Engineer: The target is a bacterial histidine kinase, possibly a single domain of it: MYEDRQGNIWFSSEGYGVYRYDGSSLRNYSTKQGLGVLAVQTIHQDREGRMWFGGGGGLYRLEGDTMKQVERNGPWR

The starting minibinder is: SNEELYIKKLMVKTILRILKYYYKQYKKLGLDKDLVKEVKKFIKEIKKALKKGDEKMFEKVIKKFYKVMKKLLKVYRANQ

Computed backbone of the complex, before any changes:
């Protein structure tokens, strides 16, 4: 679970990918959005405000409405 | 509208599944027993809202979900 600097709550649910919740809208990012990991273990917002998602299957970054795989063992920070 | 009601119902169903998941995890780990009781009570409230199908009840659930998730997040951070 993670709170970003805009107050959105990011959380994972087993088998469902990652959710973003701002208090009104619940957005899901799954395989349909390019998130190809088995389970999301780490959620982080970098200094530029980019969202990062890590798990056993790789590292992903949110770009617009899609998840892009950066590296299988890329930086976590 | 009927479309808005349907969308809110789907969101509330998703909220219910998410809260059941976190309820089980926090209970298993013995995290903050008072919060676990609060989440269990909220789950019962959500089931009642789904049974009645009332749009205003759904709206209250959606707003309360944010507050409950922030409490769960606070406990999660304290136990990392």
């Amino acid at each position: 679970m993670y709170e970003d600097r805009q107050g959105n709550i990011w959380f994972s649910s087993e088998g469902y990918g990652v959710y973003r919740y701002d208090g009104s809208s619940l957005r899901n990012y799954s395989t349909k959005q390019g998130l190809g990991v088995l389970a999301v273990q780490t959620i982080h917002q970098d200094r530029e405000g980019r969202m990062w998602f890590g798990g056993g299957g790789g590292l992903y970054r949110l770009e617009g409405d899609t998840m892009k795989q950066v590296e299988r063992n890329g930086p976590w920070r | 509208s009927n479309e808005e009601l349907y969308i809110k119902k789907l969101m509330v169903k998703t909220i219910l599944r998410i809260l059941k998941y976190y309820y089980k995890q926090y209970k298993k780990l013995g995290l903050d027993k008072d919060l676990v009781k609060e989440v269990k009570k909220f789950i019962k409230e959500i089931k009642k809202a789904l049974k009645k199908g009332d749009e205003k009840m759904f709206e209250k659930v959606i707003k309360k979900f944010y507050k409950v998730m922030k409490k769960l997040l606070k406990v999660y951070r304290a136990n990392q």

Analyst: All structures and binding outcomes here are computed predictions, not measurements.

Engineer: Should the binder with glutamate in place of Leu72 bind worse than the starting design?

Analyst: Yes, it is predicted to bind worse. Leu72, on the binder's third helix, rests against target Met1, and the mutant has no reliable placement on the target. A charged group is probably a poor partner for that nonpolar side chain. The starting design remains the running best.

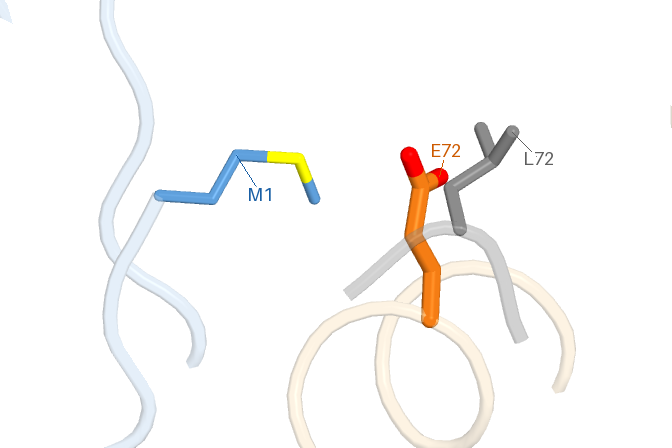
Glutamate in place of Leu72, overlaid on the earlier pose near target Met1, with the old side chain gray, the new one orange and the target blue. Throughout, dashed lines are the polar contacts of just the one model drawn; the description keeps to bonds found in a majority of the models.

Engineer: Is the binder improved by methionine in place of Arg17, glutamate in place of Phe65, glutamine in place of Lys70 and lysine in place of Leu73?

Analyst: It appears not; predicted binding worsens, with no dependable pose. In the running best, Arg17 meets target Tyr16 and Tyr19, Phe65 lies against target Phe11 and Tyr21, Lys70 forms a salt bridge with target Glu3, and Leu73 covers target Met1 through Glu3. Charging nonpolar positions or losing the salt bridge could hurt, but the effects cannot be separated.

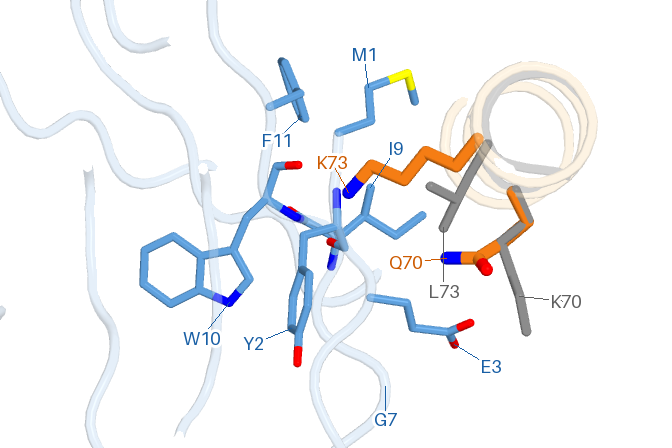
Lysine in place of Leu73 and glutamine in place of Lys70, overlaid on the earlier pose near target Met1, Glu3 and Ile9.

Engineer: With arginine in place of Lys24, does binding go down?

Analyst: No, it is predicted to stay level. Neither side chain at this first-helix position holds a contact with the target, and the charge is conserved. Binder Leu72 loses touch with target Met1 at no evident cost. Lys24 stays.

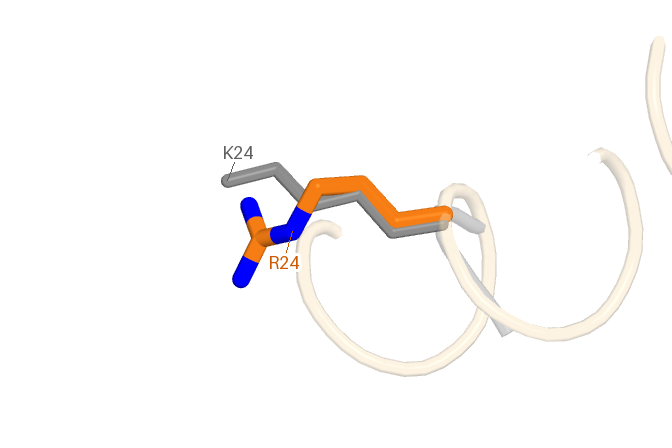
Arginine in place of Lys24, with the old binder overlaid on the new pose.

Engineer: Should a mutant with lysine in place of Arg17, arginine in place of Ile62, arginine in place of Lys70 and asparagine in place of Leu73 bind worse than the running best?

Analyst: Yes, the prediction is worse, and the pose is uncertain. Ile62 originally hydrogen-bonds through its backbone to target Tyr21. Positions 17 and 70 keep their charge but change shape, while polar asparagine may poorly replace leucine against target Met1 and Tyr2. No single substitution can be blamed, and none is kept.

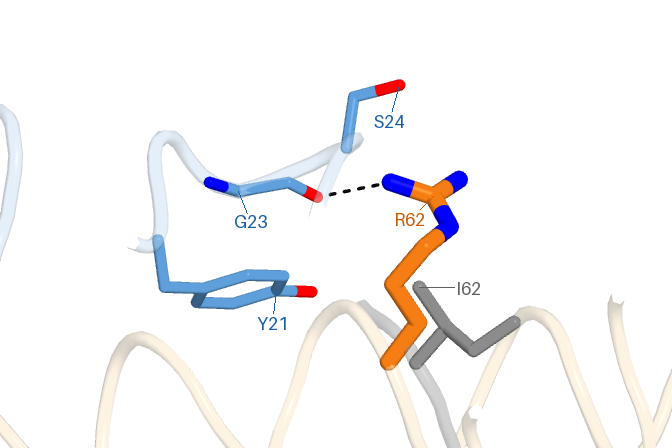
Arginine in place of Ile62, with target Tyr21, Gly23 and Ser24.

Engineer: Is the binder improved by glutamate in place of Tyr76?

Analyst: It appears not; modelled binding worsens, so Tyr76 stays. This third-helix tyrosine only grazes target Met1, yet the mutant cannot be placed with confidence. So light a contact does not explain the loss.

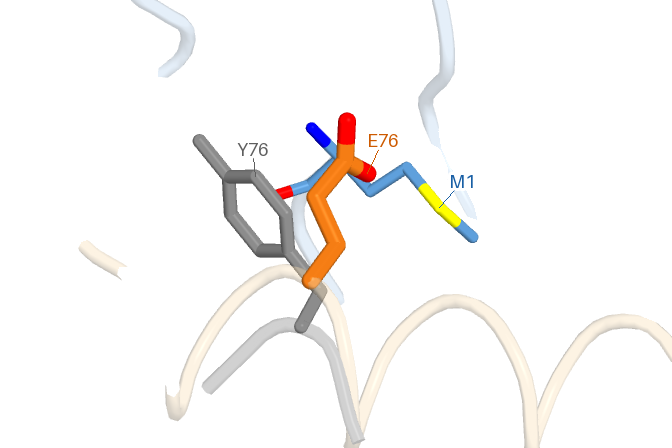
Glutamate in place of Tyr76, overlaid on the earlier pose near target Met1.

Engineer: With glutamine in place of Met11, does binding go down?

Analyst: No, it is predicted to go up, and this becomes the running best. Met11, on the first helix, lies against target Tyr21, Ser25 and Leu26. Glutamine trades that packing for a hydrogen bond to the backbone of target Ser24. Binder Ile18 also gains contact with target Leu26, and binder Ile62 with target Ser24, so the benefit may include closer seating nearby.

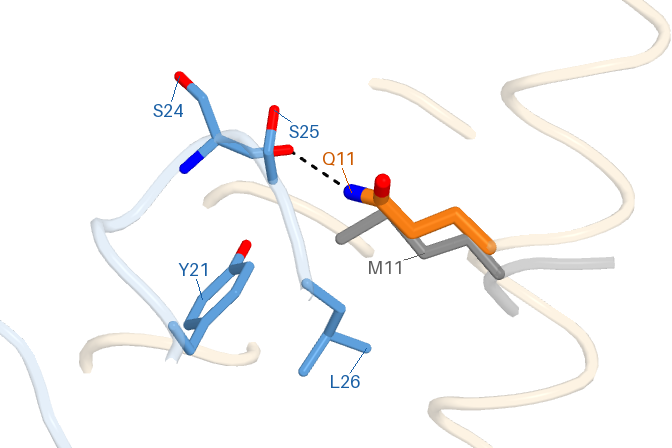
Glutamine in place of Met11, with target Tyr21, Ser24, Ser25 and Leu26.

Engineer: Should proline in place of Ile18 make binding worse?

Analyst: Yes, far worse in the prediction, with no trustworthy pose. Ile18 nestles against target Phe11, Tyr19 and Leu26. Proline has less reach and lacks the backbone hydrogen that a helix needs, so it probably disturbs both the packing and the first helix. Ile18 stays.

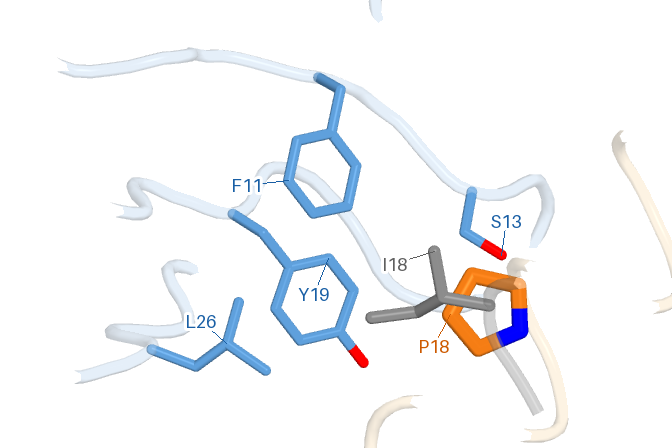
Proline in place of Ile18, overlaid on the earlier pose near target Phe11, Tyr19 and Leu26.

Engineer: Is the binder improved by alanine in place of Leu73?

Analyst: It appears not; computed binding worsens, and the mutant is dropped. Leucine spans target Met1, Tyr2 and Glu3, whereas alanine reaches only Met1. A methyl group seems too small to cover this patch.

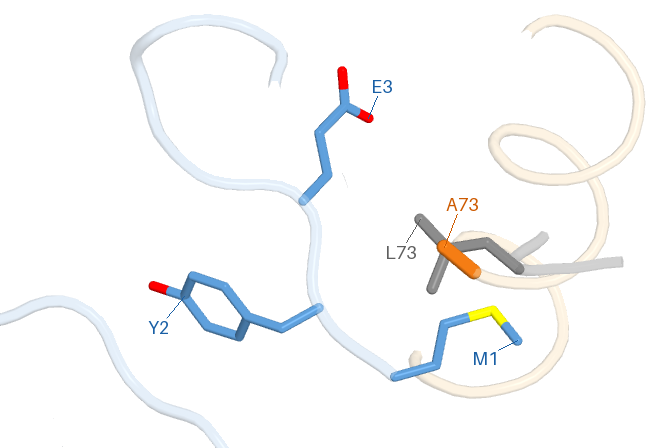
Alanine in place of Leu73, with target Met1, Tyr2 and Glu3.

Engineer: With lysine in place of Ile62, does binding fall?

Analyst: No, it is expected to rise, making this the running best. Lysine keeps the backbone hydrogen bond to target Tyr21 and the packing against target Ser24, and adds a hydrogen bond to that serine's backbone. Its long, polar-tipped side chain may suit this loop. Meanwhile, binder Gln11 loses its own bond to Ser24, and binder Ile18 leaves target Leu26.

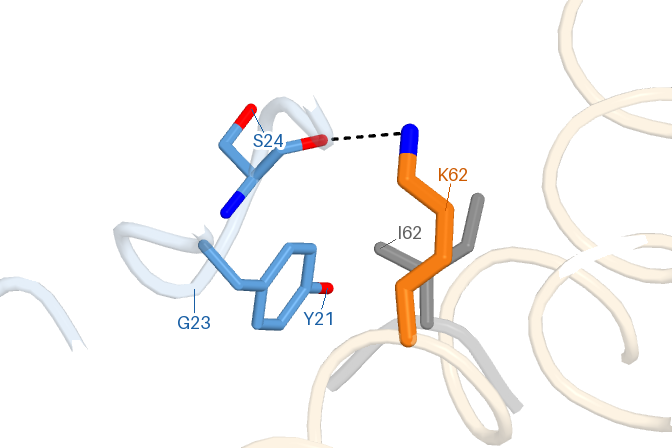
Lysine in place of Ile62, with target Tyr21, Gly23 and Ser24.

Engineer: Should the mutant with glutamate in place of Thr14 bind worse than the running best?

Analyst: No, it is predicted to bind better, and it is carried forward. Glutamate preserves threonine's packing against target Tyr19 and Leu26 and adds a hydrogen bond to Tyr19, plausibly because its longer side chain can reach the hydroxyl. Binder Ile18 also regains target Leu26.

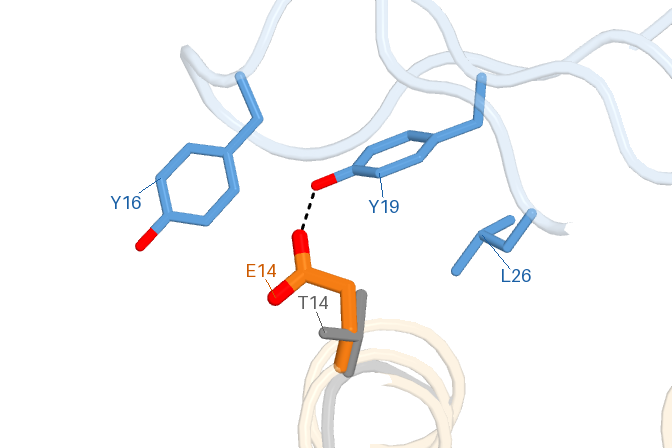
Glutamate in place of Thr14, with target Tyr16, Tyr19 and Leu26.

Engineer: Is the binder improved by phenylalanine in place of Tyr26?

Analyst: It appears not; the prediction is about the same. Tyrosine just brushes target Met1, and phenylalanine makes no lasting contact, suggesting that the hydroxyl contributes little. Tyr26 stays.

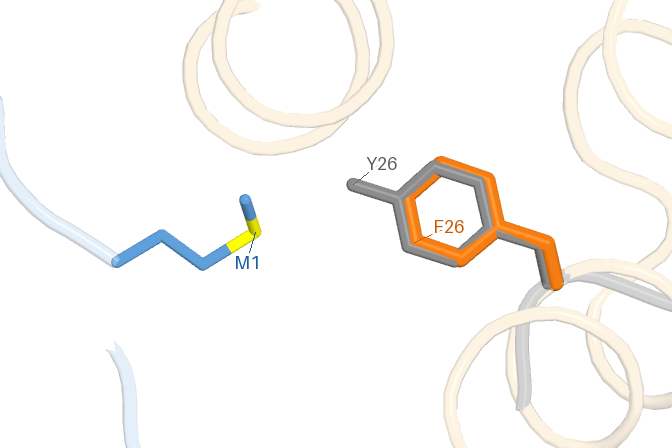
Phenylalanine in place of Tyr26, with target Met1.

Engineer: With valine in place of Leu73, does binding go down?

Analyst: No, modelled binding stays level. Valine keeps target Met1 and Tyr2 and exchanges Glu3 for Ile9. Unlike alanine, it apparently has enough nonpolar bulk for this patch. The running best retains leucine.

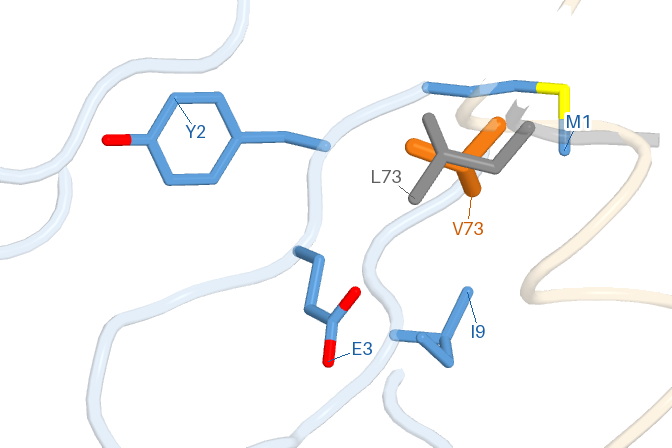
Valine in place of Leu73, with target Met1, Tyr2, Glu3 and Ile9.

Engineer: Should the binder do worse with arginine in place of Glu14, valine in place of Ile15, arginine in place of Tyr21 and leucine in place of Phe65?

Analyst: Yes, predicted binding is far worse, and none is kept. Arg14 touches target Tyr19 but loses the hydrogen bond to it and the contact with target Leu26. Val15, like isoleucine, only skims Leu26. Binder Tyr21 rests on target Ser13 and Glu14, which arginine hardly reaches, and Leu65 loses target Phe11. Binder Arg17 gains a hydrogen bond to target Tyr16, but binder Tyr22 loses its bond to target Ser12, and binder Ile18 leaves Leu26. Several losses may add up.

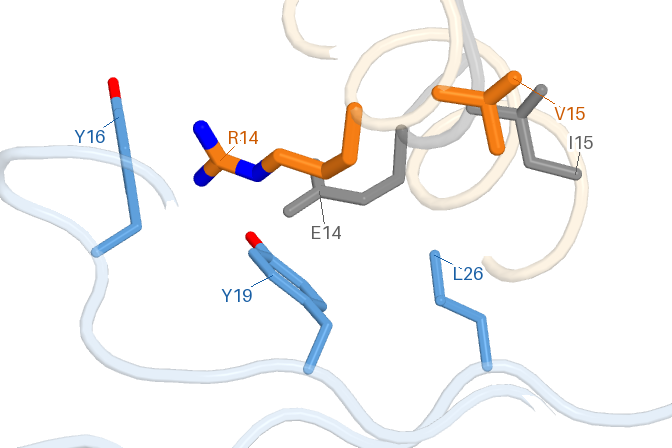
Arginine in place of binder Glu14 and valine in place of Ile15, with target Tyr16, Tyr19 and Leu26.

Engineer: Is the binder improved by arginine in place of Lys60?

Analyst: It appears not; computed binding hardly changes. Both residues are positive, and neither engages the target consistently from this third-helix position. Lys60 stays.

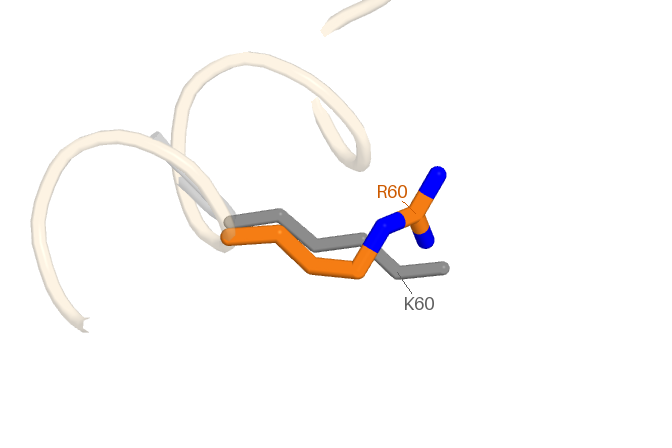
Arginine in place of Lys60 on the binder.

Engineer: Does binding go down with glycine in place of Arg17, tyrosine in place of Lys63, isoleucine in place of Met69 and alanine in place of Leu73?

Analyst: Yes, it is predicted to fall sharply, so the running best stands. Gly17 gives up target Tyr16 and may loosen the helix, while Ala73 again reaches only target Met1. Position 63 still just grazes target Tyr21, and Ile69 keeps target Ile9 and Phe11 while adding Met1. Alanine probably contributes, given its effect alone, but the others' shares are unknown.

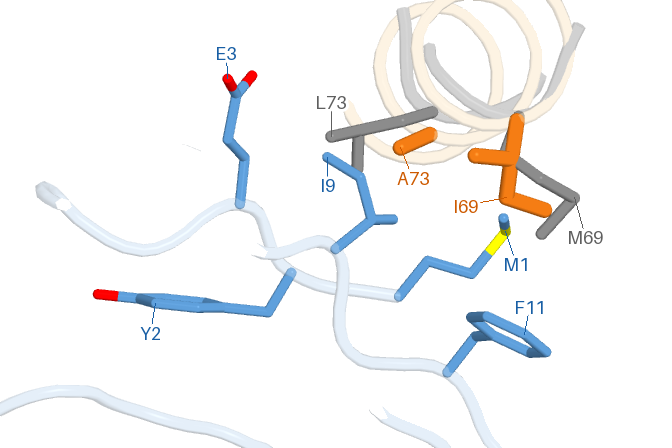
Isoleucine in place of Met69 and alanine in place of Leu73, with target Met1, Tyr2, Glu3, Ile9 and Phe11.

Engineer: Should the binder do worse with glutamate in place of Tyr21, leucine in place of Lys62, valine in place of Leu73 and histidine in place of Arg77?

Analyst: No, it is expected to bind better, and it becomes the running best. Glu21 hydrogen-bonds to target Ser13 and the backbone of target Glu14, despite lying near that residue's negative charge. His77 bonds to the backbone of target Met1, where arginine has no stable contact. Leu62 keeps the backbone bond to target Tyr21, and Val73 holds target Met1 and Tyr2 but not Glu3. Binder Gln11 also gains a bond to the backbone of target Leu26. The new hydrogen bonds may explain the gain, though no substitution earns individual credit.

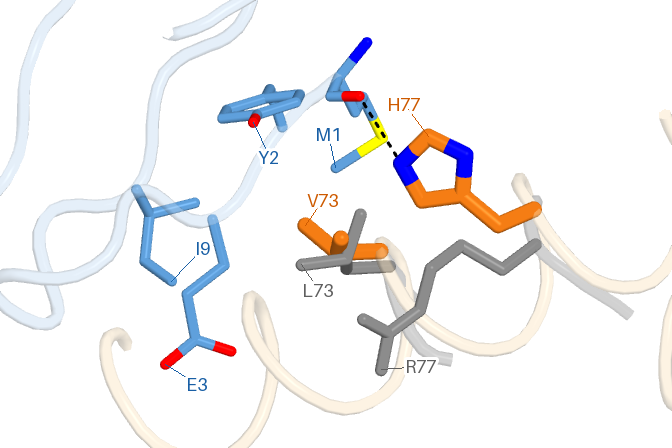
Valine in place of Leu73 and histidine in place of Arg77, with target Met1, Tyr2, Glu3 and Ile9.

Engineer: Is the binder improved by arginine in place of Glu14, methionine in place of Glu21, leucine in place of Lys70 and isoleucine in place of Leu72?

Analyst: It appears not; predicted binding is far worse, without a reliable pose. The mutant removes the glutamates that bond to target Tyr19, Ser13 and Glu14, removes the lysine that pairs with target Glu3, and reshapes a side chain against target Met1. Both mutants containing Arg14 fare very poorly, but neither isolates it. Nothing is kept.

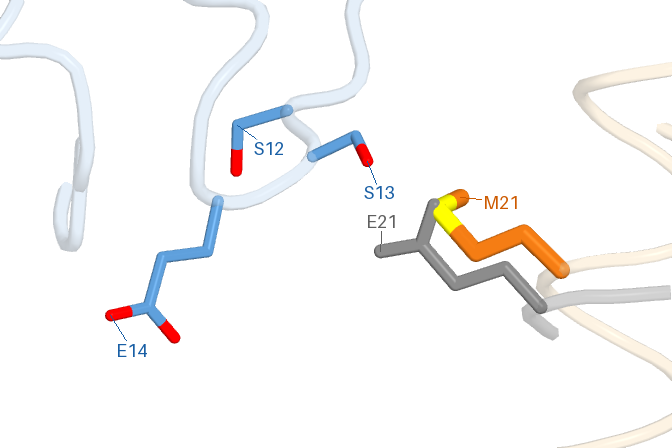
Methionine in place of Glu21, with target Ser12, Ser13 and Glu14.

Engineer: With leucine in place of Phe65 alone, does binding go down?

Analyst: Yes, it goes down in the prediction, so Phe65 stays. Phenylalanine bridges target Phe11 and Tyr21, while leucine reaches only Tyr21, suggesting that the larger ring matters. Binder Leu62 gains packing against target Tyr21, and binder Met69 against target Met1, but binder Gln11 loses its hydrogen bond and binder Tyr76 its contact with Met1.

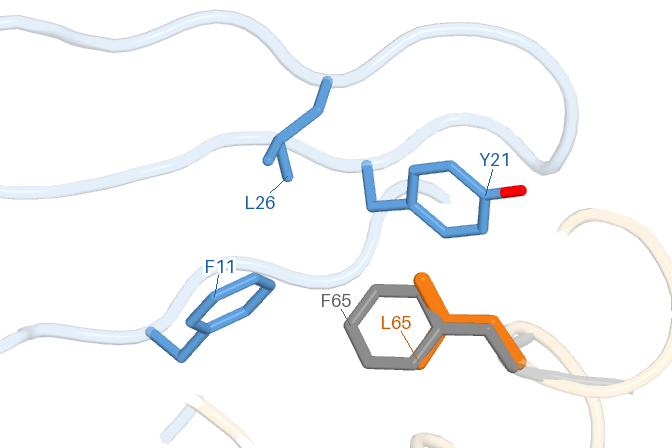
Leucine in place of Phe65, with target Phe11, Tyr21 and Leu26.

Engineer: Which design is best overall?

Analyst: It has glutamine in place of Met11, glutamate in place of both Thr14 and Tyr21, leucine in place of Ile62, valine in place of Leu73 and histidine in place of Arg77. It is predicted to bind far better than the start, with a confidently modelled interface: SNEELYIKKLQVKEILRILKEYYKQYKKLGLDKDLVKEVKKFIKEIKKALKKGDEKMFEKVLKKFYKVMKKLVKVYHANQ

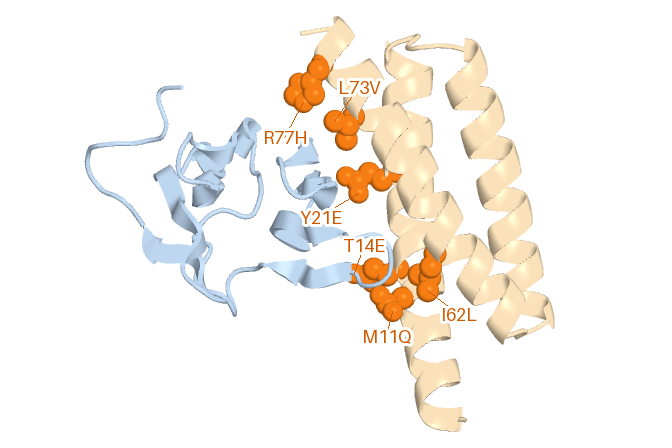
The final complex, with the target pale blue, the binder pale orange and side chains that differ from the start as orange spheres.

Engineer: What does this target want from a binder?

Analyst: The predictions favor a nonpolar core, with binder Ile18, Tyr22, Met69 and an aromatic Phe65 around target Phe11. Near target Met1, they favor Leu72, Tyr76 and either leucine or valine at 73. Binder Tyr66 and Lys70 lie against target Ile9, with the lysine also pairing with target Glu3, though neither is tested alone.

Around that core, they favor hydrogen-bonding side chains on the binder: glutamine at 11, glutamate at 14 and, on evidence from a combined mutant only, glutamate at 21 and histidine at 77. Position 62 bonds through its backbone and accommodates lysine or leucine. Conservative substitutions at 24, 26 and 60 make little difference. The predictions argue against proline at 18, glutamate at 72 or 76, and shrinking position 65 to leucine or position 73 to alanine.